# Nanobody variants against a Bacteroidales nucleotidyltransferase domain

The target was a polymerase beta nucleotidyltransferase domain-containing protein from Bacteroidales.

Target sequence: MNSILWDKYGLSVANGKRITDILSQFAEVREAILFGSRAKGNYKPGSDVDLAVKGPISKDVLSALLTAFEDSILPYFFDVVIYEHITNKALKEHIDRVGISIYKPFITFS

Starting nanobody, numbered sequentially along the chain: DVQLVESGGGLVQPGGSLRLSCAASESSFSNKAMAWYRQGPGEQRELVAVISVTGTTMYADSVKGRFTISRDNAKNMVYLLMSNLRPEDTAVYYCNRYLKEPWGQGTQVTVSS

This is the structural model for those sequences.
């Protein structure tokens, strides 16, 4: 787990750890990238947590991940997209430019 | 906090099979991704297989097609079925939550002709 400056993005350390703990239950998720206003630093208290997830993620897996966030005690609304499925060029360029990798487990299959 | 007990290891000839078992004491591990790790003599511990909370499985390249991870959520059990075993599979095998340190004794698998 990288040392992330969670408070820079309007998230507590405790809530940041909870986000990554939830992500780690889905082994299909190879990386999660925070984007949007929180990543840019211009968020408001009610801003969504915008995540782009990478990996062999089906729509069913994405739905299960969203349900896990909704069932948690996290006090945020989550907007999650599958990076490999993005067709909107402006969105993809935004994520590439400002996105912050918040979760990328080291997976060494040898 | 979860206490995991591995079993089912032993001595087996090359080409043989073993089924490892992992008993979990946590009341609800069905919402947890689970994994098998192994550590060979003088080697670093490596990830062997993962079963996601969704049921999706993933494997190290060295074991693909030979090993199968599975779980029985009703019994709080995780299994590793190992087939066509090779001497290089010799290791202590550990079960734990995905991306968490093993804390059990592990179970020794020795593949020797």
């Amino acid at each position: 787990m990288n040392s992330i400056l969670w408070d820079k993005y309007g998230l507590s350390v405790a809530n940041g750890k909870r986000i990554t703990d939830i992500l780690s239950q889905f082994a299909e998720v190879r990386e999660a990238i925070l984007f949007g206003s929180r990543a840019k630093g211009n968020y408001k208290p009610g801003s969504d947590v915008d995540l782009a997830v990478k990996g062999p993620i089906s729509k069913d897996v994405l739905s299960a991940l969203l349900t896990a966030f909704e069932d948690s005690i996290l006090p945020y609304f989550f907007d999650v997209v599958i990076y490999e499925h993005i067709t909107n060029k402006a969105l993809k360029e935004h994520i590439d430019r400002v996105g912050i990798s918040i979760y990328k487990p080291f997976i060494t299959f040898s | 906090d979860v206490q995991l007990v591995e079993s089912g290891g032993g001595l087996v000839q090359p080409g043989g099979s073993l089924r490892l078992s992992c008993a979990a004491s946590e009341s609800s591990f069905s919402n947890k991704a689970m994994a098998w790790y192994r550590q060979g003599p003088g080697e670093q511990r490596e990830l062997v297989a993962v079963i996601s909370v969704t049921g999706t499985t993933m494997y190290a390249d060295s074991v693909k097609g030979r090993f199968t991870i599975s779980r029985d959520n009703a019994k709080n059990m995780v299994y590793l079925l190992m087939s066509n075993l090779r001497p290089e599979d010799t290791a202590v095998y550990y079960c734990n939550r995905y991306l968490k340190e093993p804390w059990g004794q592990g179970t020794q698998v020795t593949v020797s002709s």

All structures and outcomes here reflect a model's predictions about the interface, and none was measured in a laboratory.

## CDR2 position 58 and CDR3 position 99

The first variant was Met58Phe, in CDR2, where methionine packed against the target's Ala27. It was a better predicted binder than the starting design and became the running best. Phenylalanine kept Ala27 and also reached the target's Glu28, Arg30, Pro56 and Phe109. Its broad, rigid ring probably covered this patch more fully than a thin, flexible chain could.

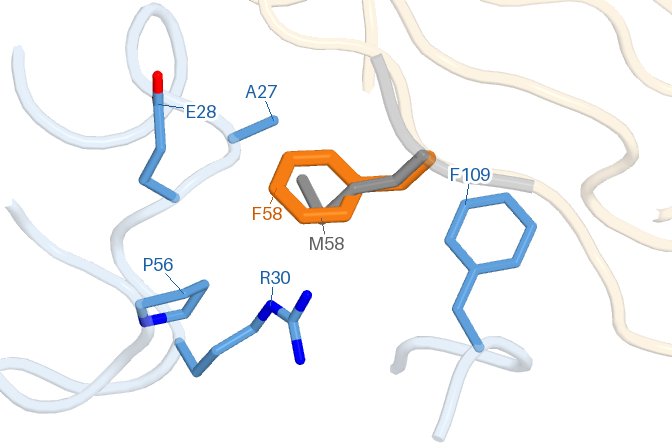
Met58Phe beside the target's Ala27, Glu28, Arg30, Pro56 and Phe109, with the old side chain gray, the new one orange and target residues blue. Each close-up shows one of several predicted models, with close polar atoms joined by dashes; the text follows the consensus of the predictions, so the two can differ.

Leu99Met changed a CDR3 leucine that rested on the target's Tyr103 and Pro105. The replacement was expected to hurt and was dropped. Methionine held Pro105 but lost Tyr103, suggesting that branched leucine fitted this nonpolar surface better.

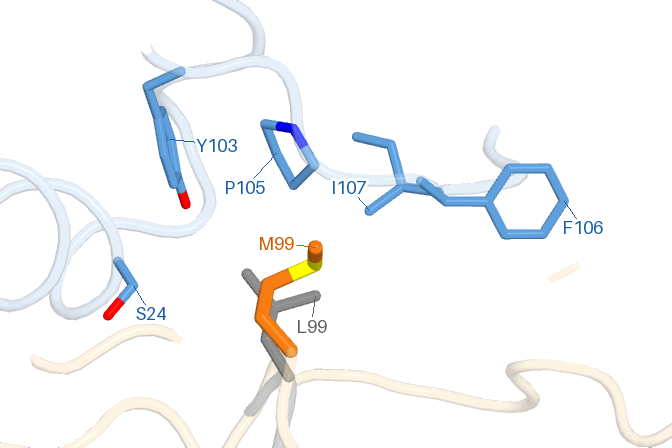
Leu99Met near the target's Tyr103, Pro105 and Phe106.

## Across the CDR loops

Val53Gly/Thr56Ile/Tyr59Phe/Leu99Pro altered CDR2 and CDR3 together. Val53 had shared a backbone hydrogen bond with the target's Gln25 and packed on Gln25 and Phe26. Thr56 had packed and hydrogen-bonded with the target's Glu28, Tyr59 had grazed its Phe109, and Leu99 had covered its Tyr103 and Pro105.

This was a far poorer predicted binder, with no reliable placement on the target. Glycine removed a packing side chain, isoleucine removed a hydroxyl and proline constrained the backbone, but their effects could not be separated.

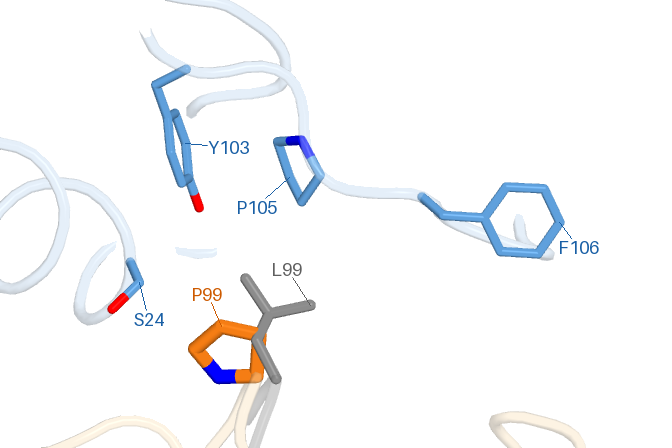
Leu99Pro near the target's Tyr103, Pro105 and Phe106, with the variant overlaid on the earlier design's pose.

Asn31Asp/Ala33Ile/Leu99Phe/Lys100Pro spanned CDR1 and CDR3. Asn31 had brushed the target's Gln25, while Ala33 packed against it and hydrogen-bonded to it through the backbone. Leu99 lay on the target's Tyr103 and Pro105, and Lys100 only just reached its Asp21.

The combination was expected to hurt badly, and the model settled on no clear complex. Crowding at 33 or 99, or a distorted CDR3, could have been responsible, though no single replacement could be blamed.

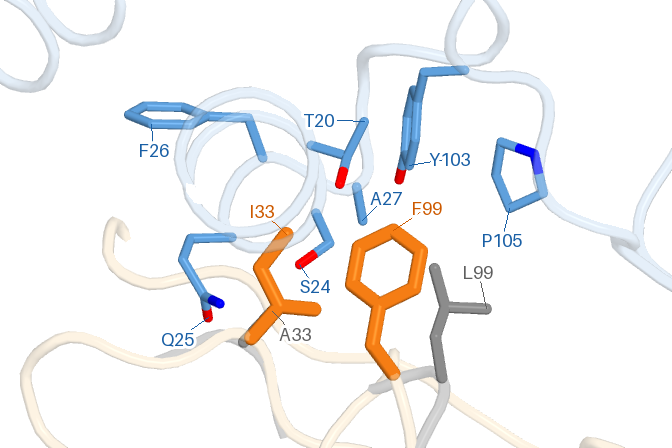
Leu99Phe and Ala33Ile near the target's Gln25, Phe26, Tyr103 and Pro105, with the variant overlaid on the earlier design's pose.

Tyr98Glu replaced a CDR3 ring that packed on the target's Ala27. The result was a much poorer predicted binder, whose position on the target was uncertain. Glutamate probably failed to supply the ring's packing surface and brought a charge to a largely nonpolar spot.

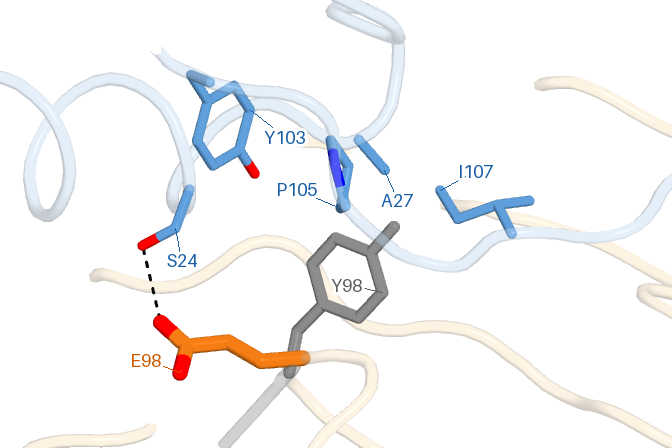
Tyr98Glu near the target's Ala27, Tyr103, Pro105 and Ile107.

Asn31Thr returned to the CDR1 residue that brushed the target's Gln25. It was expected to help, and the variant became the running best. Threonine made equally faint contact, so the contacts did not explain the gain.

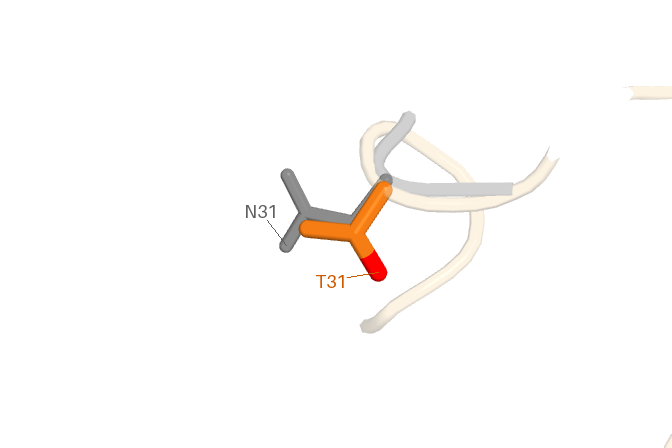
Asn31Thr, with no target residue close enough to be drawn.

Lys32Tyr/Val50Ile/Thr57Pro/Tyr98Phe involved all three CDRs. Lys32 had lightly touched the target's Asp21 and Gln25, Val50 had packed on its Ala27 and Phe109, and Thr57 had no consistent contact. Tyr98 had packed on the target's Ala27 and hydrogen-bonded to its Ile107 backbone.

This variant was a better predicted binder, and all four replacements entered the running best. Ile50 packed on the target's Ala27 and Phe106, and Phe98 on its Pro105 and Phe106, while Tyr32 and Pro57 made no lasting contact. Elsewhere, the binder's Lys100 formed a salt bridge with the target's Asp21, though near the like charge of Lys17. Packing on the target's Glu28 passed from Thr56 to Thr54, and the binder's Ala33 and Ser52 lost hydrogen bonds to Gln25. Nonpolar burial around Phe106 may have outweighed the lost bonds, but the gain belonged to the set as a whole.

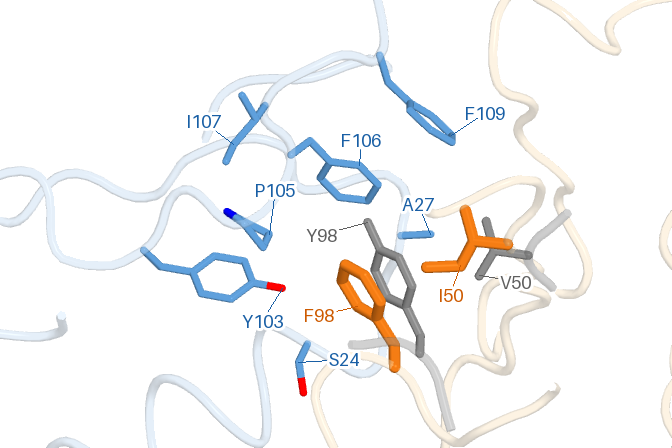
Tyr98Phe and Val50Ile near the target's Ala27, Pro105, Phe106, Ile107 and Phe109.

## CDR2 around the target's Glu28

Thr56Tyr changed a binder threonine that hydrogen-bonded to the target's Glu28. It was expected to hurt considerably. Tyrosine scarcely reached the glutamate, probably because its hydroxyl sat too far from the backbone to replace threonine's.

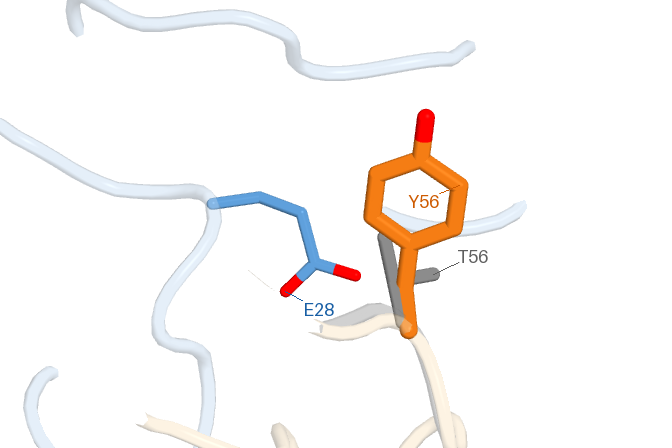
Thr56Tyr beside the target's Glu28.

Phe58Asn exchanged the ring lying across the target's Ala27, Glu28, Arg30, Pro56 and Phe109. The variant was a far poorer predicted binder and had no dependable pose. A short polar amide presumably left most of that surface uncovered.

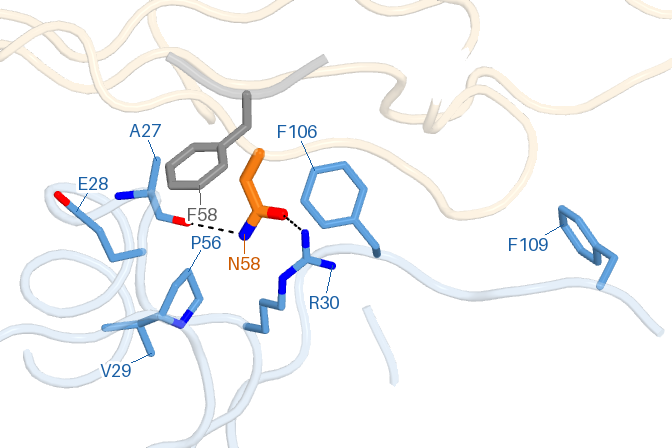
Phe58Asn near the target's Ala27, Glu28, Arg30, Pro56 and Phe109.

Phe58Leu put an aliphatic side chain on the same patch. This too was expected to hurt greatly. Leucine only skimmed the target's Ala27 and Phe106, and the binder's Thr56 regained packing on Glu28. Hydrophobicity alone appeared insufficient without the ring's reach and flat shape.

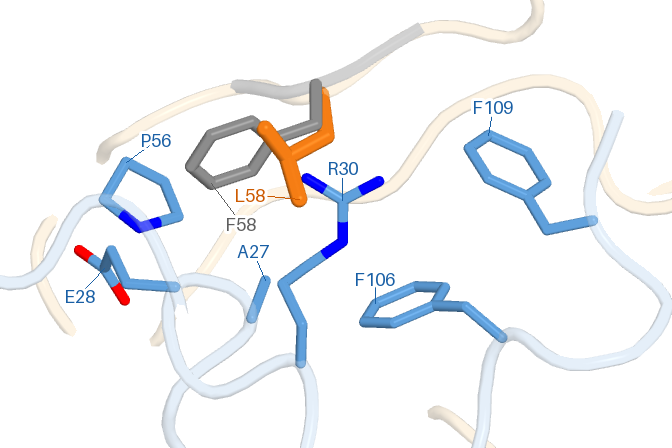
Phe58Leu near the target's Ala27, Glu28, Arg30, Pro56, Phe106 and Phe109.

## CDR1 and the neighbouring loops

Ala33Asn replaced the CDR1 alanine packed against the target's Gln25. It gave a much poorer predicted binder that the model could not place with confidence. There may have been room for little more than a methyl group, which would also fit the earlier variant containing Ile33.

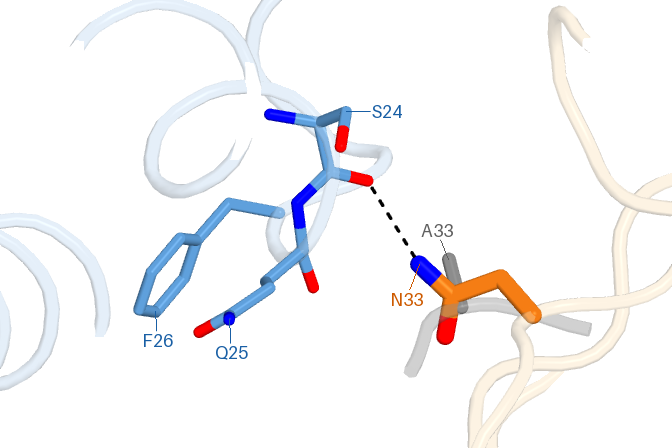
Ala33Asn near the target's Ser24, Gln25 and Phe26.

Val53Ser/Thr54His/Phe58Asp/Phe98Asn changed contacts in CDR2 and CDR3. Val53 had engaged the target's Gln25 and Phe26, and Thr54 had packed on its Phe26 and Glu28 while hydrogen-bonding to the latter. Phe58 had covered the patch between the target's Ala27 and Phe109, and Phe98 had rested on its Pro105 and Phe106.

Together the replacements were expected to hurt severely, and no convincing pose emerged. Much nonpolar surface was lost, and Asp58 could have repelled the target's Glu28, but the individual costs were unresolved.

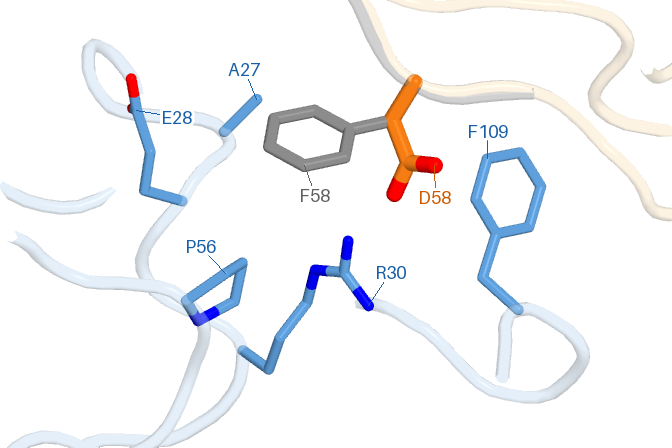
Phe58Asp near the target's Ala27, Glu28, Arg30, Pro56 and Phe109, with the variant overlaid on the earlier design's pose.

Thr31Tyr enlarged the CDR1 residue in marginal contact with the target's Gln25. The variant was a poorer predicted binder. Tyrosine touched Gln25 no more firmly, and the binder's Thr54 lost its packing on the target's Glu28. Since asparagine, threonine and tyrosine all made so little contact, any preference here was probably indirect, perhaps through loop shape.

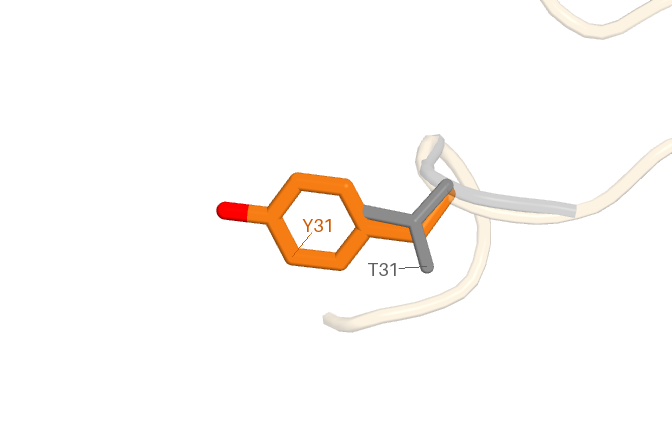
Thr31Tyr, with no target residue near enough to be shown.

## CDR2 and CDR3 position 100

Phe58Trp enlarged the ring that spanned the target's Ala27, Glu28, Arg30, Pro56 and Phe109. It was expected to hurt, though less than leucine or asparagine. Tryptophan packed on the target's Phe106 instead. The binder's Tyr37 gained contact with Phe109, Ser52 bonded to the Gln25 backbone and Thr56 packed on Glu28. Meanwhile, framework residues Ala60 and Asp61 lost the target's Phe109 and Ser110, respectively. The bulkier ring seemed to be accommodated only by shifting the interface.

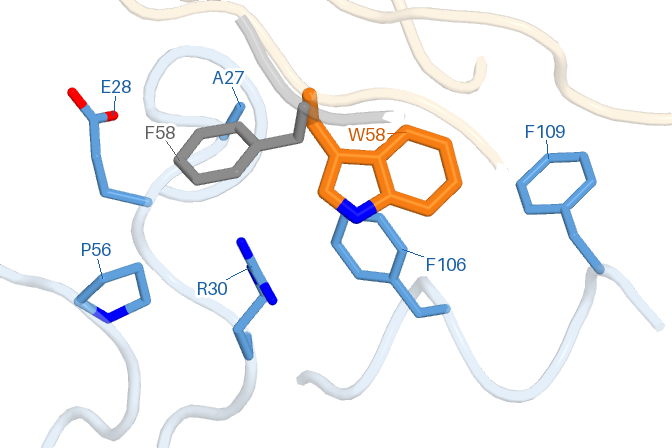
Phe58Trp near the target's Ala27, Glu28, Arg30, Pro56, Phe106 and Phe109.

Lys100Tyr removed the CDR3 charge that paired with the target's Asp21 and lay close to its Lys17. It was expected to make little difference, and the running best kept lysine. Tyrosine had no persistent target contact. The binder's hydrogen bond to the target's Ser110 passed from Asp61 to Glu46, and Phe58 lost contact with Phe109. The salt bridge may have been worth little because repulsion from Lys17 offset it.

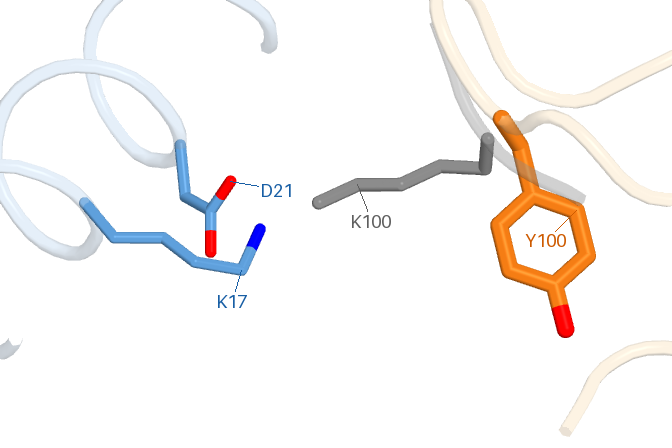
Lys100Tyr near the target's Lys17 and Asp21.

Ser52Val changed a CDR2 serine that packed on the target's Ala27 and hydrogen-bonded to both the Ala27 backbone and Glu28. This was a far poorer predicted binder, lacking any well-defined pose. Valine had no hydroxyl for those bonds, and its branching probably crowded the target's loop.

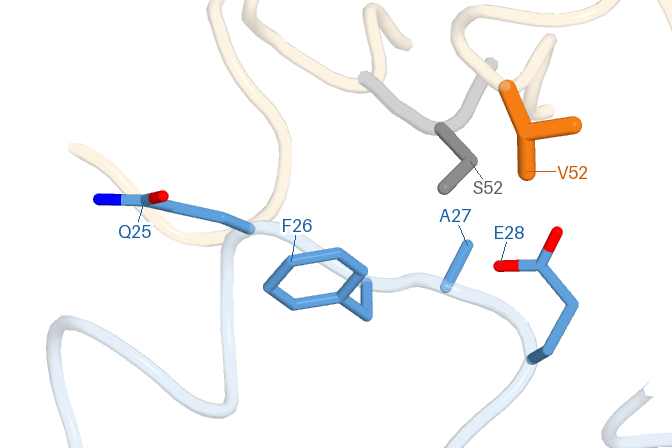
Ser52Val near the target's Gln25, Phe26, Ala27 and Glu28.

Phe58Tyr added a hydroxyl to the ring resting on the target's Ala27, Glu28, Arg30, Pro56 and Phe109. The replacement was expected to hurt greatly, and no trustworthy complex was obtained. The ring's tip may have had neither room nor a partner for a polar group, though there were no contacts to confirm this.

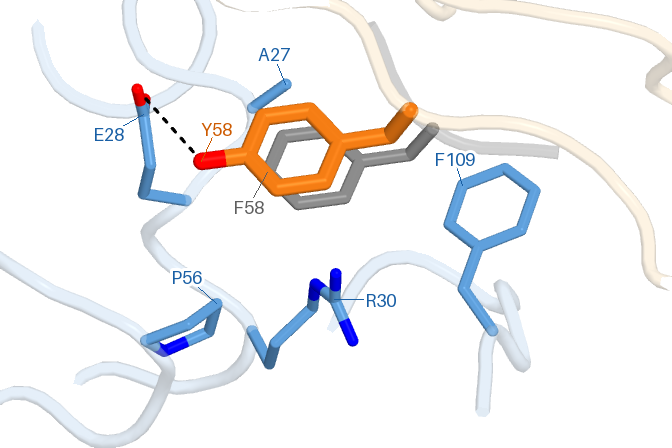
Phe58Tyr near the target's Ala27, Glu28, Arg30, Pro56 and Phe109.

## What the target wanted from a binder

The best design overall carried Asn31Thr/Lys32Tyr/Val50Ile/Thr57Pro/Met58Phe/Tyr98Phe. It was a far better predicted binder than the starting nanobody, with a confidently modelled interface.

Final sequence: DVQLVESGGGLVQPGGSLRLSCAASESSFSTYAMAWYRQGPGEQRELVAIISVTGTPFYADSVKGRFTISRDNAKNMVYLLMSNLRPEDTAVYYCNRFLKEPWGQGTQVTVSS

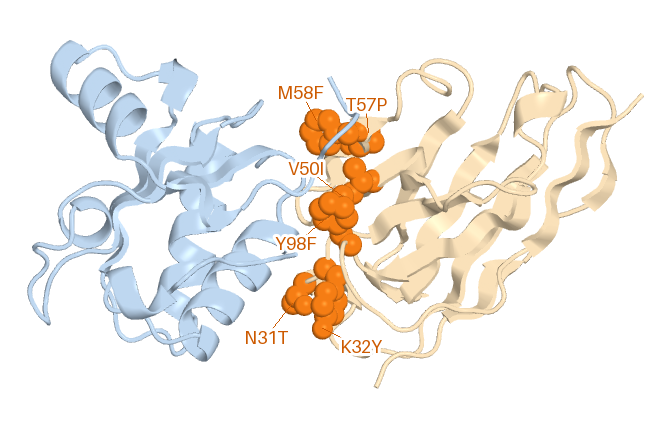
The whole final complex, with the target pale blue, the binder pale orange and side chains that differ from the start as orange spheres.

The predictions favored small, hydroxyl-bearing CDR2 residues against the target's Ala27 and Glu28. Ser52, Thr54 and Thr56 all hydrogen-bonded to the glutamate, and single replacements supported keeping those at 52 and 56. Alongside them, the binder's Val53 and compact Ala33 held the target's Gln25.

They also favored closely fitted nonpolar side chains against the target's Tyr103, Pro105, Phe106 and Phe109. Phenylalanine at binder position 58 joined this surface to the Ala27 loop and outperformed methionine, leucine, asparagine, tryptophan and tyrosine. Leucine was preferred to methionine at 99, while Ile50 and Phe98 were supported only as part of a group. At the margins, threonine was favored at 31 for unclear reasons, and the Lys100 salt bridge appeared dispensable.

The predictions argued against adding bulk at binder positions 33, 52 or 56, placing an acidic residue at 98, or changing the size or polarity of the ring at 58.